The target is a WbuC-family metalloprotein from Bacteroidales with a cupin fold, possibly one domain of a larger protein.

Target sequence: MKLIDKQLIDDVSMQAKQSDRLRMNHNFHQSLDEKCHRFLNAVEPGTKVEIHRHPTKDESFVLLRGRVKVTTYHDDGTVIKSVVLCPEEGLYGVDIPKNVWHNVECLESGSVFFECKEGPFVPHEEEGVMRLQR

Starting binder, an 84-residue miniprotein: MSIIEKIVKTVREIFAANPVNFDKALEQTLELLEELREELKKAGVSDERIDLALDVLEFMGEHDGGGYNEMHVTYAIEKILKGQ

Predicted structure:
Amino acid sequence: MKLIDKQLIDDVSMQAKQSDRLRMNHNFHQSLDEKCHRFLNAVEPGTKVEIHRHPTKDESFVLLRGRVKVTTYHDDGTVIKSVVLCPEEGLYGVDIPKNVWHNVECLESGSVFFECKEGPFVPHEEEGVMRLQR
Amino acid sequence: MSIIEKIVKTVREIFAANPVNFDKALEQTLELLEELREELKKAGVSDERIDLALDVLEFMGEHDGGGYNEMHVTYAIEKILKGQ
Repeated sequence: MKLIDKQLIDDVSMQAKQSDRLRMNHNFHQSLDEKCHRFLNAVEPGTKVEIHRHPTKDESFVLLRGRVKVTTYHDDGTVIKSVVLCPEEGLYGVDIPKNVWHNVECLESGSVFFECKEGPFVPHEEEGVMRLQR
Repeated sequence: MSIIEKIVKTVREIFAANPVNFDKALEQTLELLEELREELKKAGVSDERIDLALDVLEFMGEHDGGGYNEMHVTYAIEKILKGQ
């Protein structure tokens, strides 16, 4: 049994602050062949997360601390819905079905969320970015 | 040890030397693959598969919607170069 405690969250957040991408994962899955990927995702203000979708994968995430804005989009880039997650205000997480265009914007330093996503990882088909065609 | 297994090992070492700097480690990985292109071809890996691996890694360098790390990079290299 491994705890998701304050020390683990602080450690991954510190790594994100030092990262050239302002982002760091802590993976609980040991192989990308696993059917259920579970990980902590630490983000900072300035983390680049473009509007993207996962063609074959449902995902959910729960914000453990901080503040992030989650937006979903139609195929033409117009907004479907936008929410600000903040556990202290009682808004904890989202469930994002496959093929839904979305992004995440970090609004508060030290934000960390727990994410669950379908596996396995498919290198060539993992994500679409709104401008890309395969 | 196959050439692909040696590459994966070297990539792990590159990422171990750059534990928080994904973009720096990725750039070194791209350079490694290009330096070893002819050796990969001698081992039976086509230019097409090498180019596909480079394209996938370059995508990871341009985008981060997938939350990419060393595991994604090594997994992609192994799967693509082996034709899997």

The site combines a charged stretch of the target (D20, R21, R23), strand residues such as N25, F39 and N41, and loops carrying L32, D33, E50, F121, P123 and E127. Nothing here was measured: the structures were predicted, and a computational model judged each change in binding.

## Mutant 1: D23P

Binder D23, in helix 2, formed a salt bridge with target R21 and a backbone hydrogen bond to target D20, despite their like charges. With proline there, predicted binding was weaker. Proline still touched both residues but made neither bond, probably because it has no charge or backbone NH.

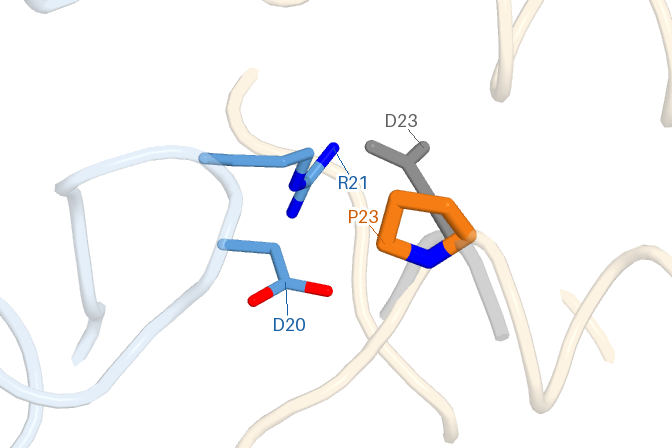
D23P beside target D20 and R21, with the old side chain gray, the new one orange and target residues blue. In every panel, a dashed line is a polar contact in that particular model; the description keeps to bonds found in a majority of the models.

## Mutant 2: Y68F/M71E

Binder loop residue Y68 rested against target F121 and hydrogen-bonded to E127, while M71 in helix 4 touched target S31 and L32. The pair was predicted to impair binding. F68 kept the F121 contact but lacked the hydroxyl for E127, and E71 traded S31 for a hydrogen bond to target N27. Either replacement could be responsible.

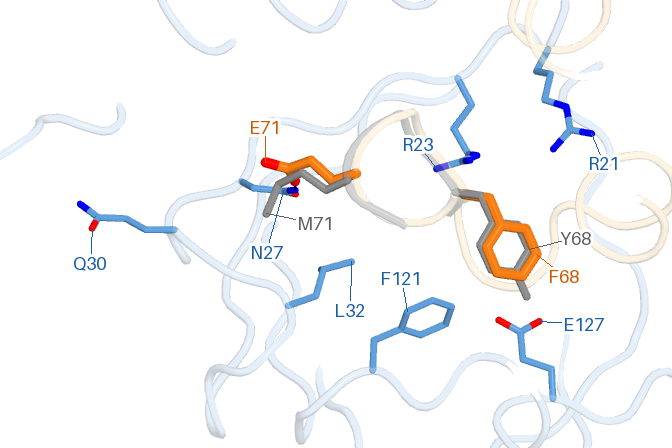
Y68F/M71E with target R23, N27, L32, F121 and E127.

## Mutant 3: P19L/Y68L

Binder P19, in a loop, only grazed target M24, whereas Y68 engaged target F121 and E127. This mutant was predicted to bind worse. Neither leucine made much contact, and L68 lost both of tyrosine's partners, suggesting that it was too short for the job.

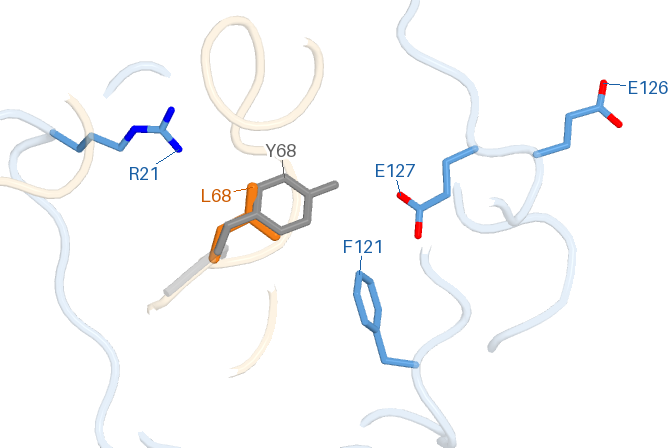
Y68L with target R21, F121 and E127.

## Mutant 4: F22Y/E62D

Binder F22, in helix 2, lay against target R21, and E62 in helix 3 made a backbone hydrogen bond to target K48. Together the replacements were predicted to diminish binding. Y22 preserved phenylalanine's contacts, but D62 lost the K48 bond. That points tentatively to position 62, although a shorter side chain does not obviously explain a lost backbone bond.

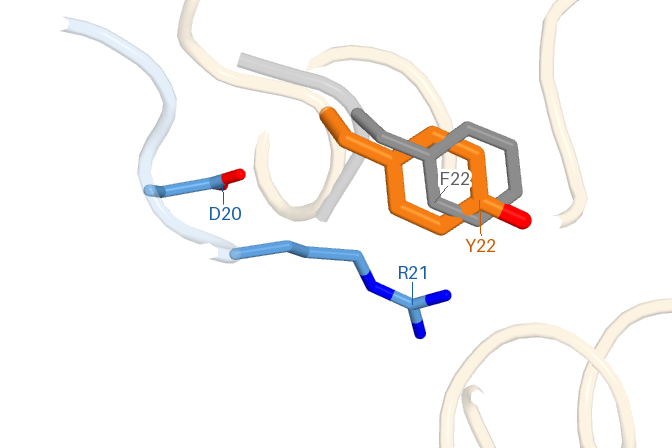
F22Y beside target D20 and R21.

## Mutant 5: F22L/Y75I

Binder F22 touched target R21. Y75, in helix 4, spanned target L32, D33, F121 and P123 and hydrogen-bonded to D33. Predicted binding became much weaker. L22 turned to target M24, and I75 reached only L32. Losing a broad ring with a polar tip was plausibly costly, though both replacements may have contributed.

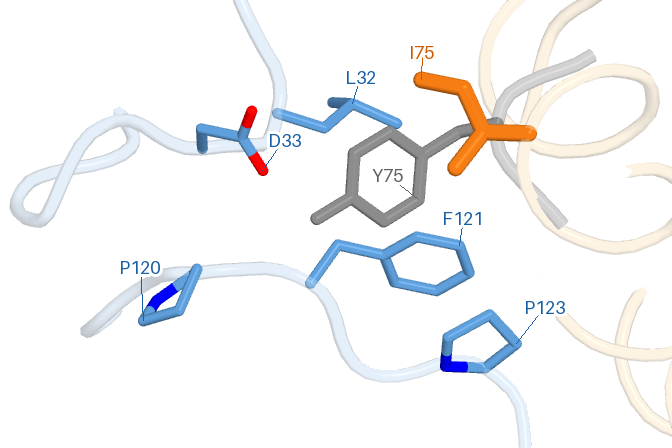
Y75I with target L32, D33, F121 and P123.

## Mutant 6: F59M/Y68M

Binder F59, in helix 3, covered target E127 and V129, and Y68 contacted target F121 and E127. Two methionines were predicted to be harmful. M59 only brushed E127, while M68 retained F121 without the hydrogen bond. Flexible chains may be poor substitutes for rings here.

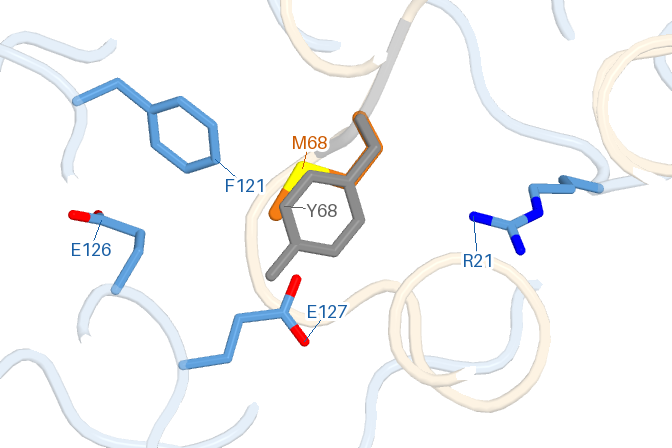
Y68M with target R21, F121 and E127.

## Mutant 7: G65N

The backbone of binder loop residue G65 hydrogen-bonded to target H52 and E127. Asparagine left predicted binding about the same. It bonded to target R23, E50 and E127, but binder D64 lost its salt bridge to R23 and other loop bonds disappeared. The gains and losses may have cancelled, and the starting design remained the current lead.

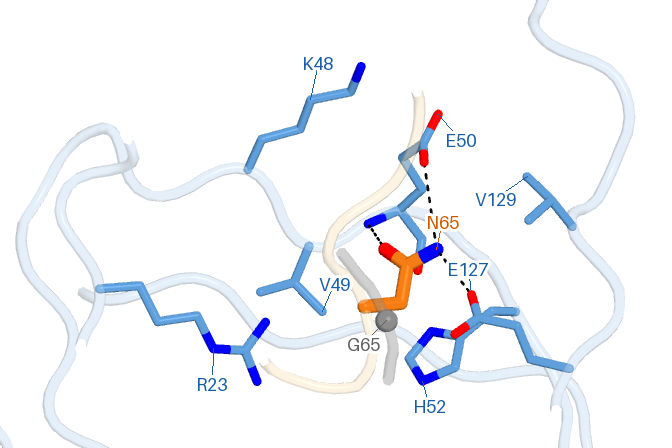
G65N among target R23, E50, H52 and E127.

## Mutant 8: N21Q/H72N

Binder loop residue N21 hydrogen-bonded to the backbone of target D20, and H72 in helix 4 sat against target L32 and F121. The pair was predicted to improve binding and became the current lead. The longer Q21 bonded to the backbone of target Q18 instead, while N72 kept histidine's partners. Bonds along the binder's 63–68 loop also rearranged, so neither replacement can take sole credit.

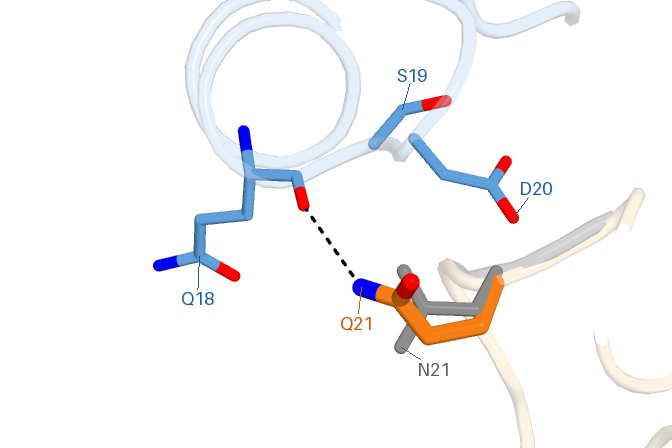
N21Q with target Q18, S19 and D20.

## Mutant 9: F59M/M71I

In the current lead, binder F59 contacted target E127 and V129, and M71 touched target L32. This combination was predicted to bind far worse. M59 kept only E127, I71 found no lasting partner, and the binder settled in a different position. Both original side chains may have helped seat it.

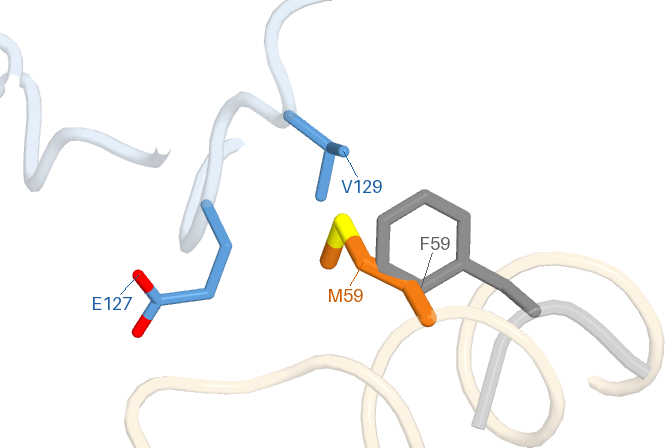
F59M beside target E127 and V129.

## Mutant 10: F59L/G61F

Binder F59 lay over target E127 and V129, while G61, also in helix 3, made a backbone hydrogen bond to target R21. Predicted binding was much weaker. F61 kept that bond and added contact with R21, but L59 touched only target G128. Losing the ring at 59 may have hurt, as may the added bulk at 61.

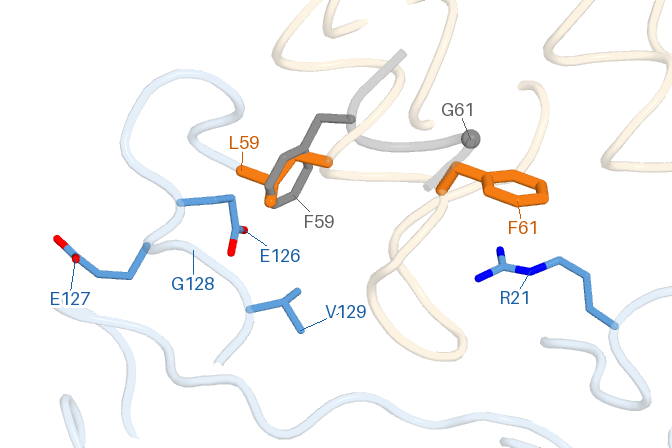
F59L/G61F with target R21, E127, G128 and V129.

## Mutant 11: Q21Y

Binder Q21 touched target D20 and hydrogen-bonded to the backbone of target Q18. Tyrosine was predicted to impair binding severely. It still touched D20, but the Q18 bond vanished, as did binder K24's backbone bond to D20. This spot seems to suit an amide that can reach the target's backbone.

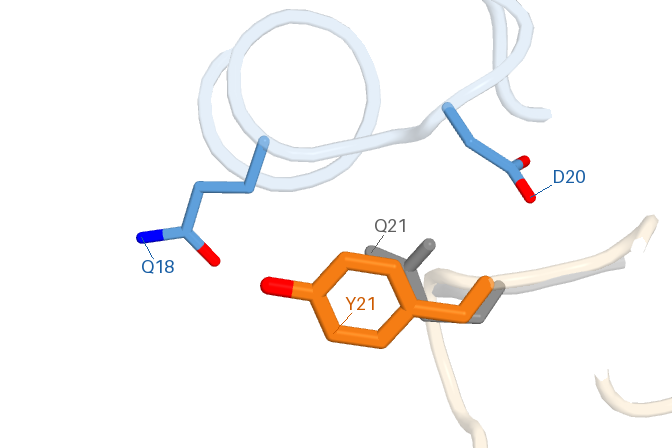
Q21Y beside target Q18 and D20.

## Mutant 12: F22L/D23S

Binder F22 and D23 both leaned on target R21, with D23 supplying a salt bridge. The mutant was predicted to bind much worse. L22 again turned to target M24, and S23 hydrogen-bonded to target D20. Relieving the like-charge pairing apparently could not make up for both residues leaving R21.

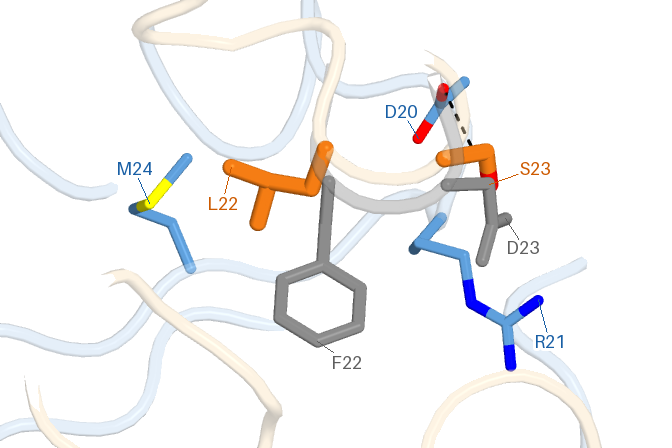
F22L/D23S with target D20, R21 and M24.

## Mutant 13: G67F

Binder loop residue G67 made just a backbone hydrogen bond to target N25. Phenylalanine was predicted to be harmless but no help, so the current lead stood. The ring found room against target R23, N41, V43 and V49, yet binder E62 and H63 lost backbone bonds, perhaps offsetting the gain.

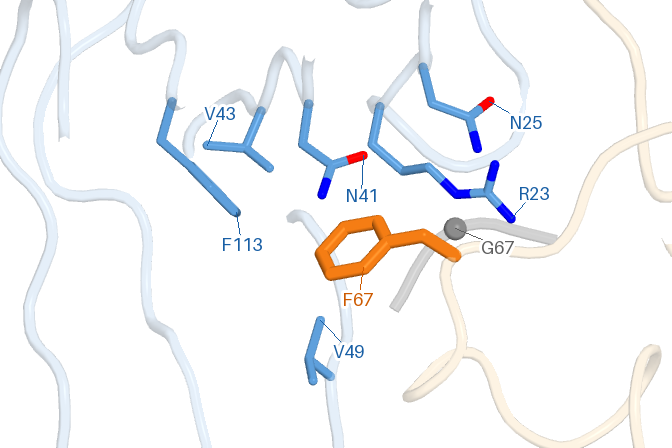
G67F among target R23, N25, N41, V43 and V49.

## Mutant 14: E62A

Binder E62 reached target K48 through a backbone hydrogen bond. Alanine was predicted to diminish binding sharply. It merely grazed target E50, the K48 bond was gone, and binder V20 and Q21 lost contacts too. Glutamate's charge might favor lying near the lysine, but the contacts do not fully explain so large an effect.

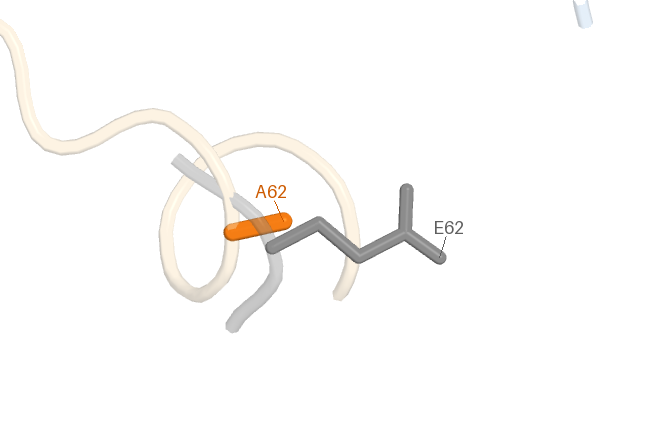
E62A, with no target residue close enough to be drawn.

## Mutant 15: V20I/E62L

Binder loop residue V20 nestled against target Q15, Q18 and M24, and E62 bonded to target K48. With both replaced, predicted binding was far weaker. I20 lost Q15 and M24, L62 bonded through its backbone to target R23 instead, and the binder moved on the target. This fits a preference for glutamate at 62, though isoleucine may share the blame.

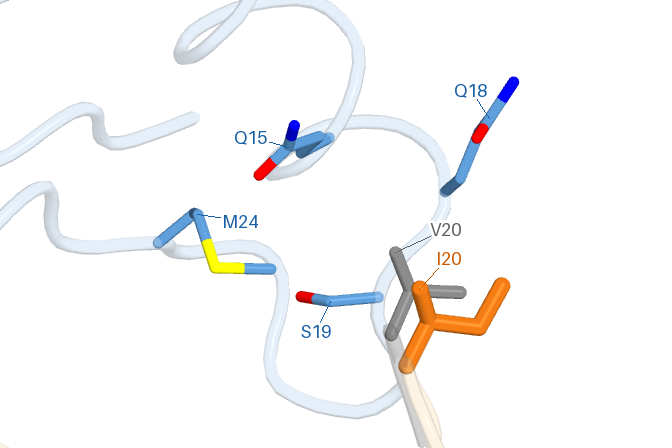
V20I with target Q15, Q18, S19 and M24.

## Mutant 16: G67S

Binder G67 offered only its backbone bond to target N25. Serine was predicted to boost binding and joined the current lead. It kept that bond, touched target F39 and hydrogen-bonded to N41, while binder G65 and G66 gained backbone bonds to target E127. Unlike phenylalanine, a small hydroxyl group could apparently add a polar contact without costing E62 and H63 their bonds.

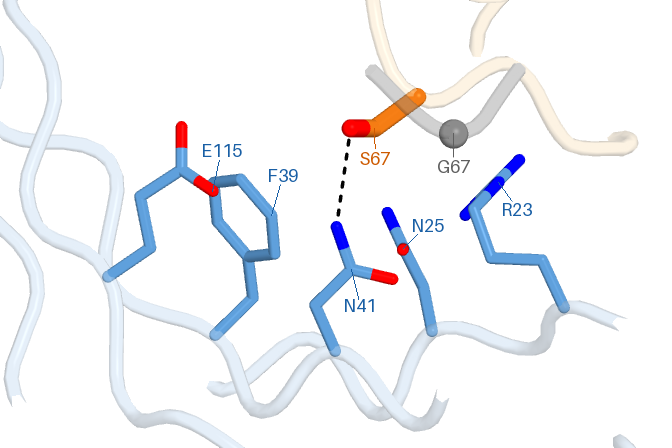
G67S with target N25, F39 and N41.

## Mutant 17: D64E/Y75W

Binder loop residue D64 formed salt bridges with target R21 and R23, and Y75 contacted target L32, D33, F121 and P123. The pair was predicted to be very harmful. W75 kept all of tyrosine's contacts, including the D33 hydrogen bond, but E64 left both arginines for target K48. The longer acid is the likelier cause, although it was not tested alone.

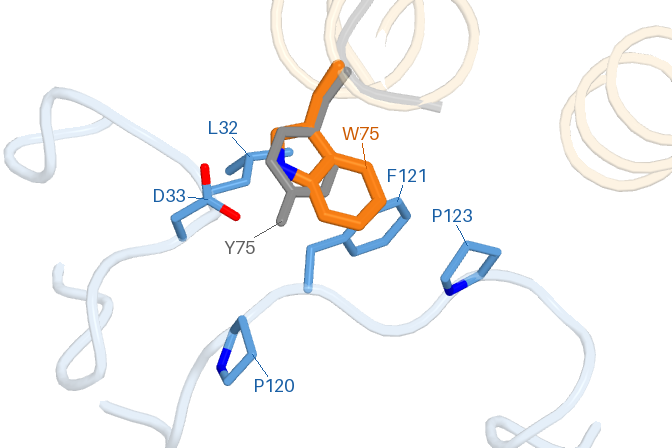
Y75W with target L32, D33, F121 and P123.

## What this target wants

The best design was mutant 16, which carried N21Q/G67S/H72N and was predicted to bind better than the start, with a confidently modelled interface.

Final sequence: MSIIEKIVKTVREIFAANPVQFDKALEQTLELLEELREELKKAGVSDERIDLALDVLEFMGEHDGGSYNEMNVTYAIEKILKGQ

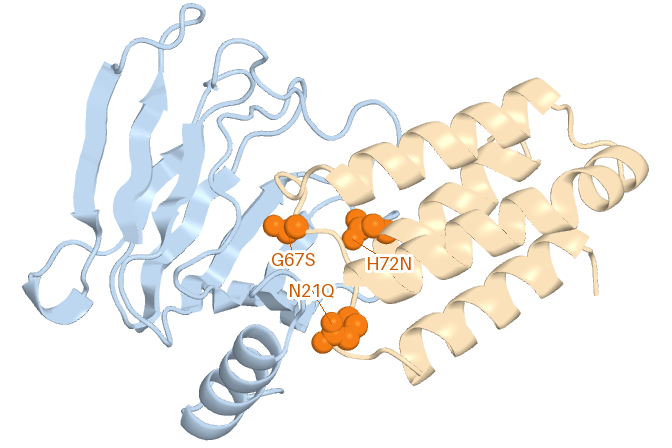
The final complex, with the target pale blue, the binder pale orange and side chains that differ from the start as orange spheres.

The predictions favor acids facing the target's arginines: binder D23 for target R21, and the short D64 for both R21 and R23. They also favor glutamate at binder position 62, near target K48.

Aromatic binder residues appear to carry much of the remaining interface: F22 against target R21, F59 over E127 and V129, Y68 between F121 and E127, and Y75 across L32, D33, F121 and P123. Every mutant that swapped one for a non-aromatic side chain had weaker predicted binding, though each carried a second replacement.

At binder position 67, the predictions favor a small hydrogen-bonding side chain for target N41. They also favor Q21 together with N72, and give no reason to change V20 or M71. They argue against proline at 23, tyrosine at 21 and alanine at 62, and against adding contacts to the binder's 63–68 loop at the expense of bonds it already makes.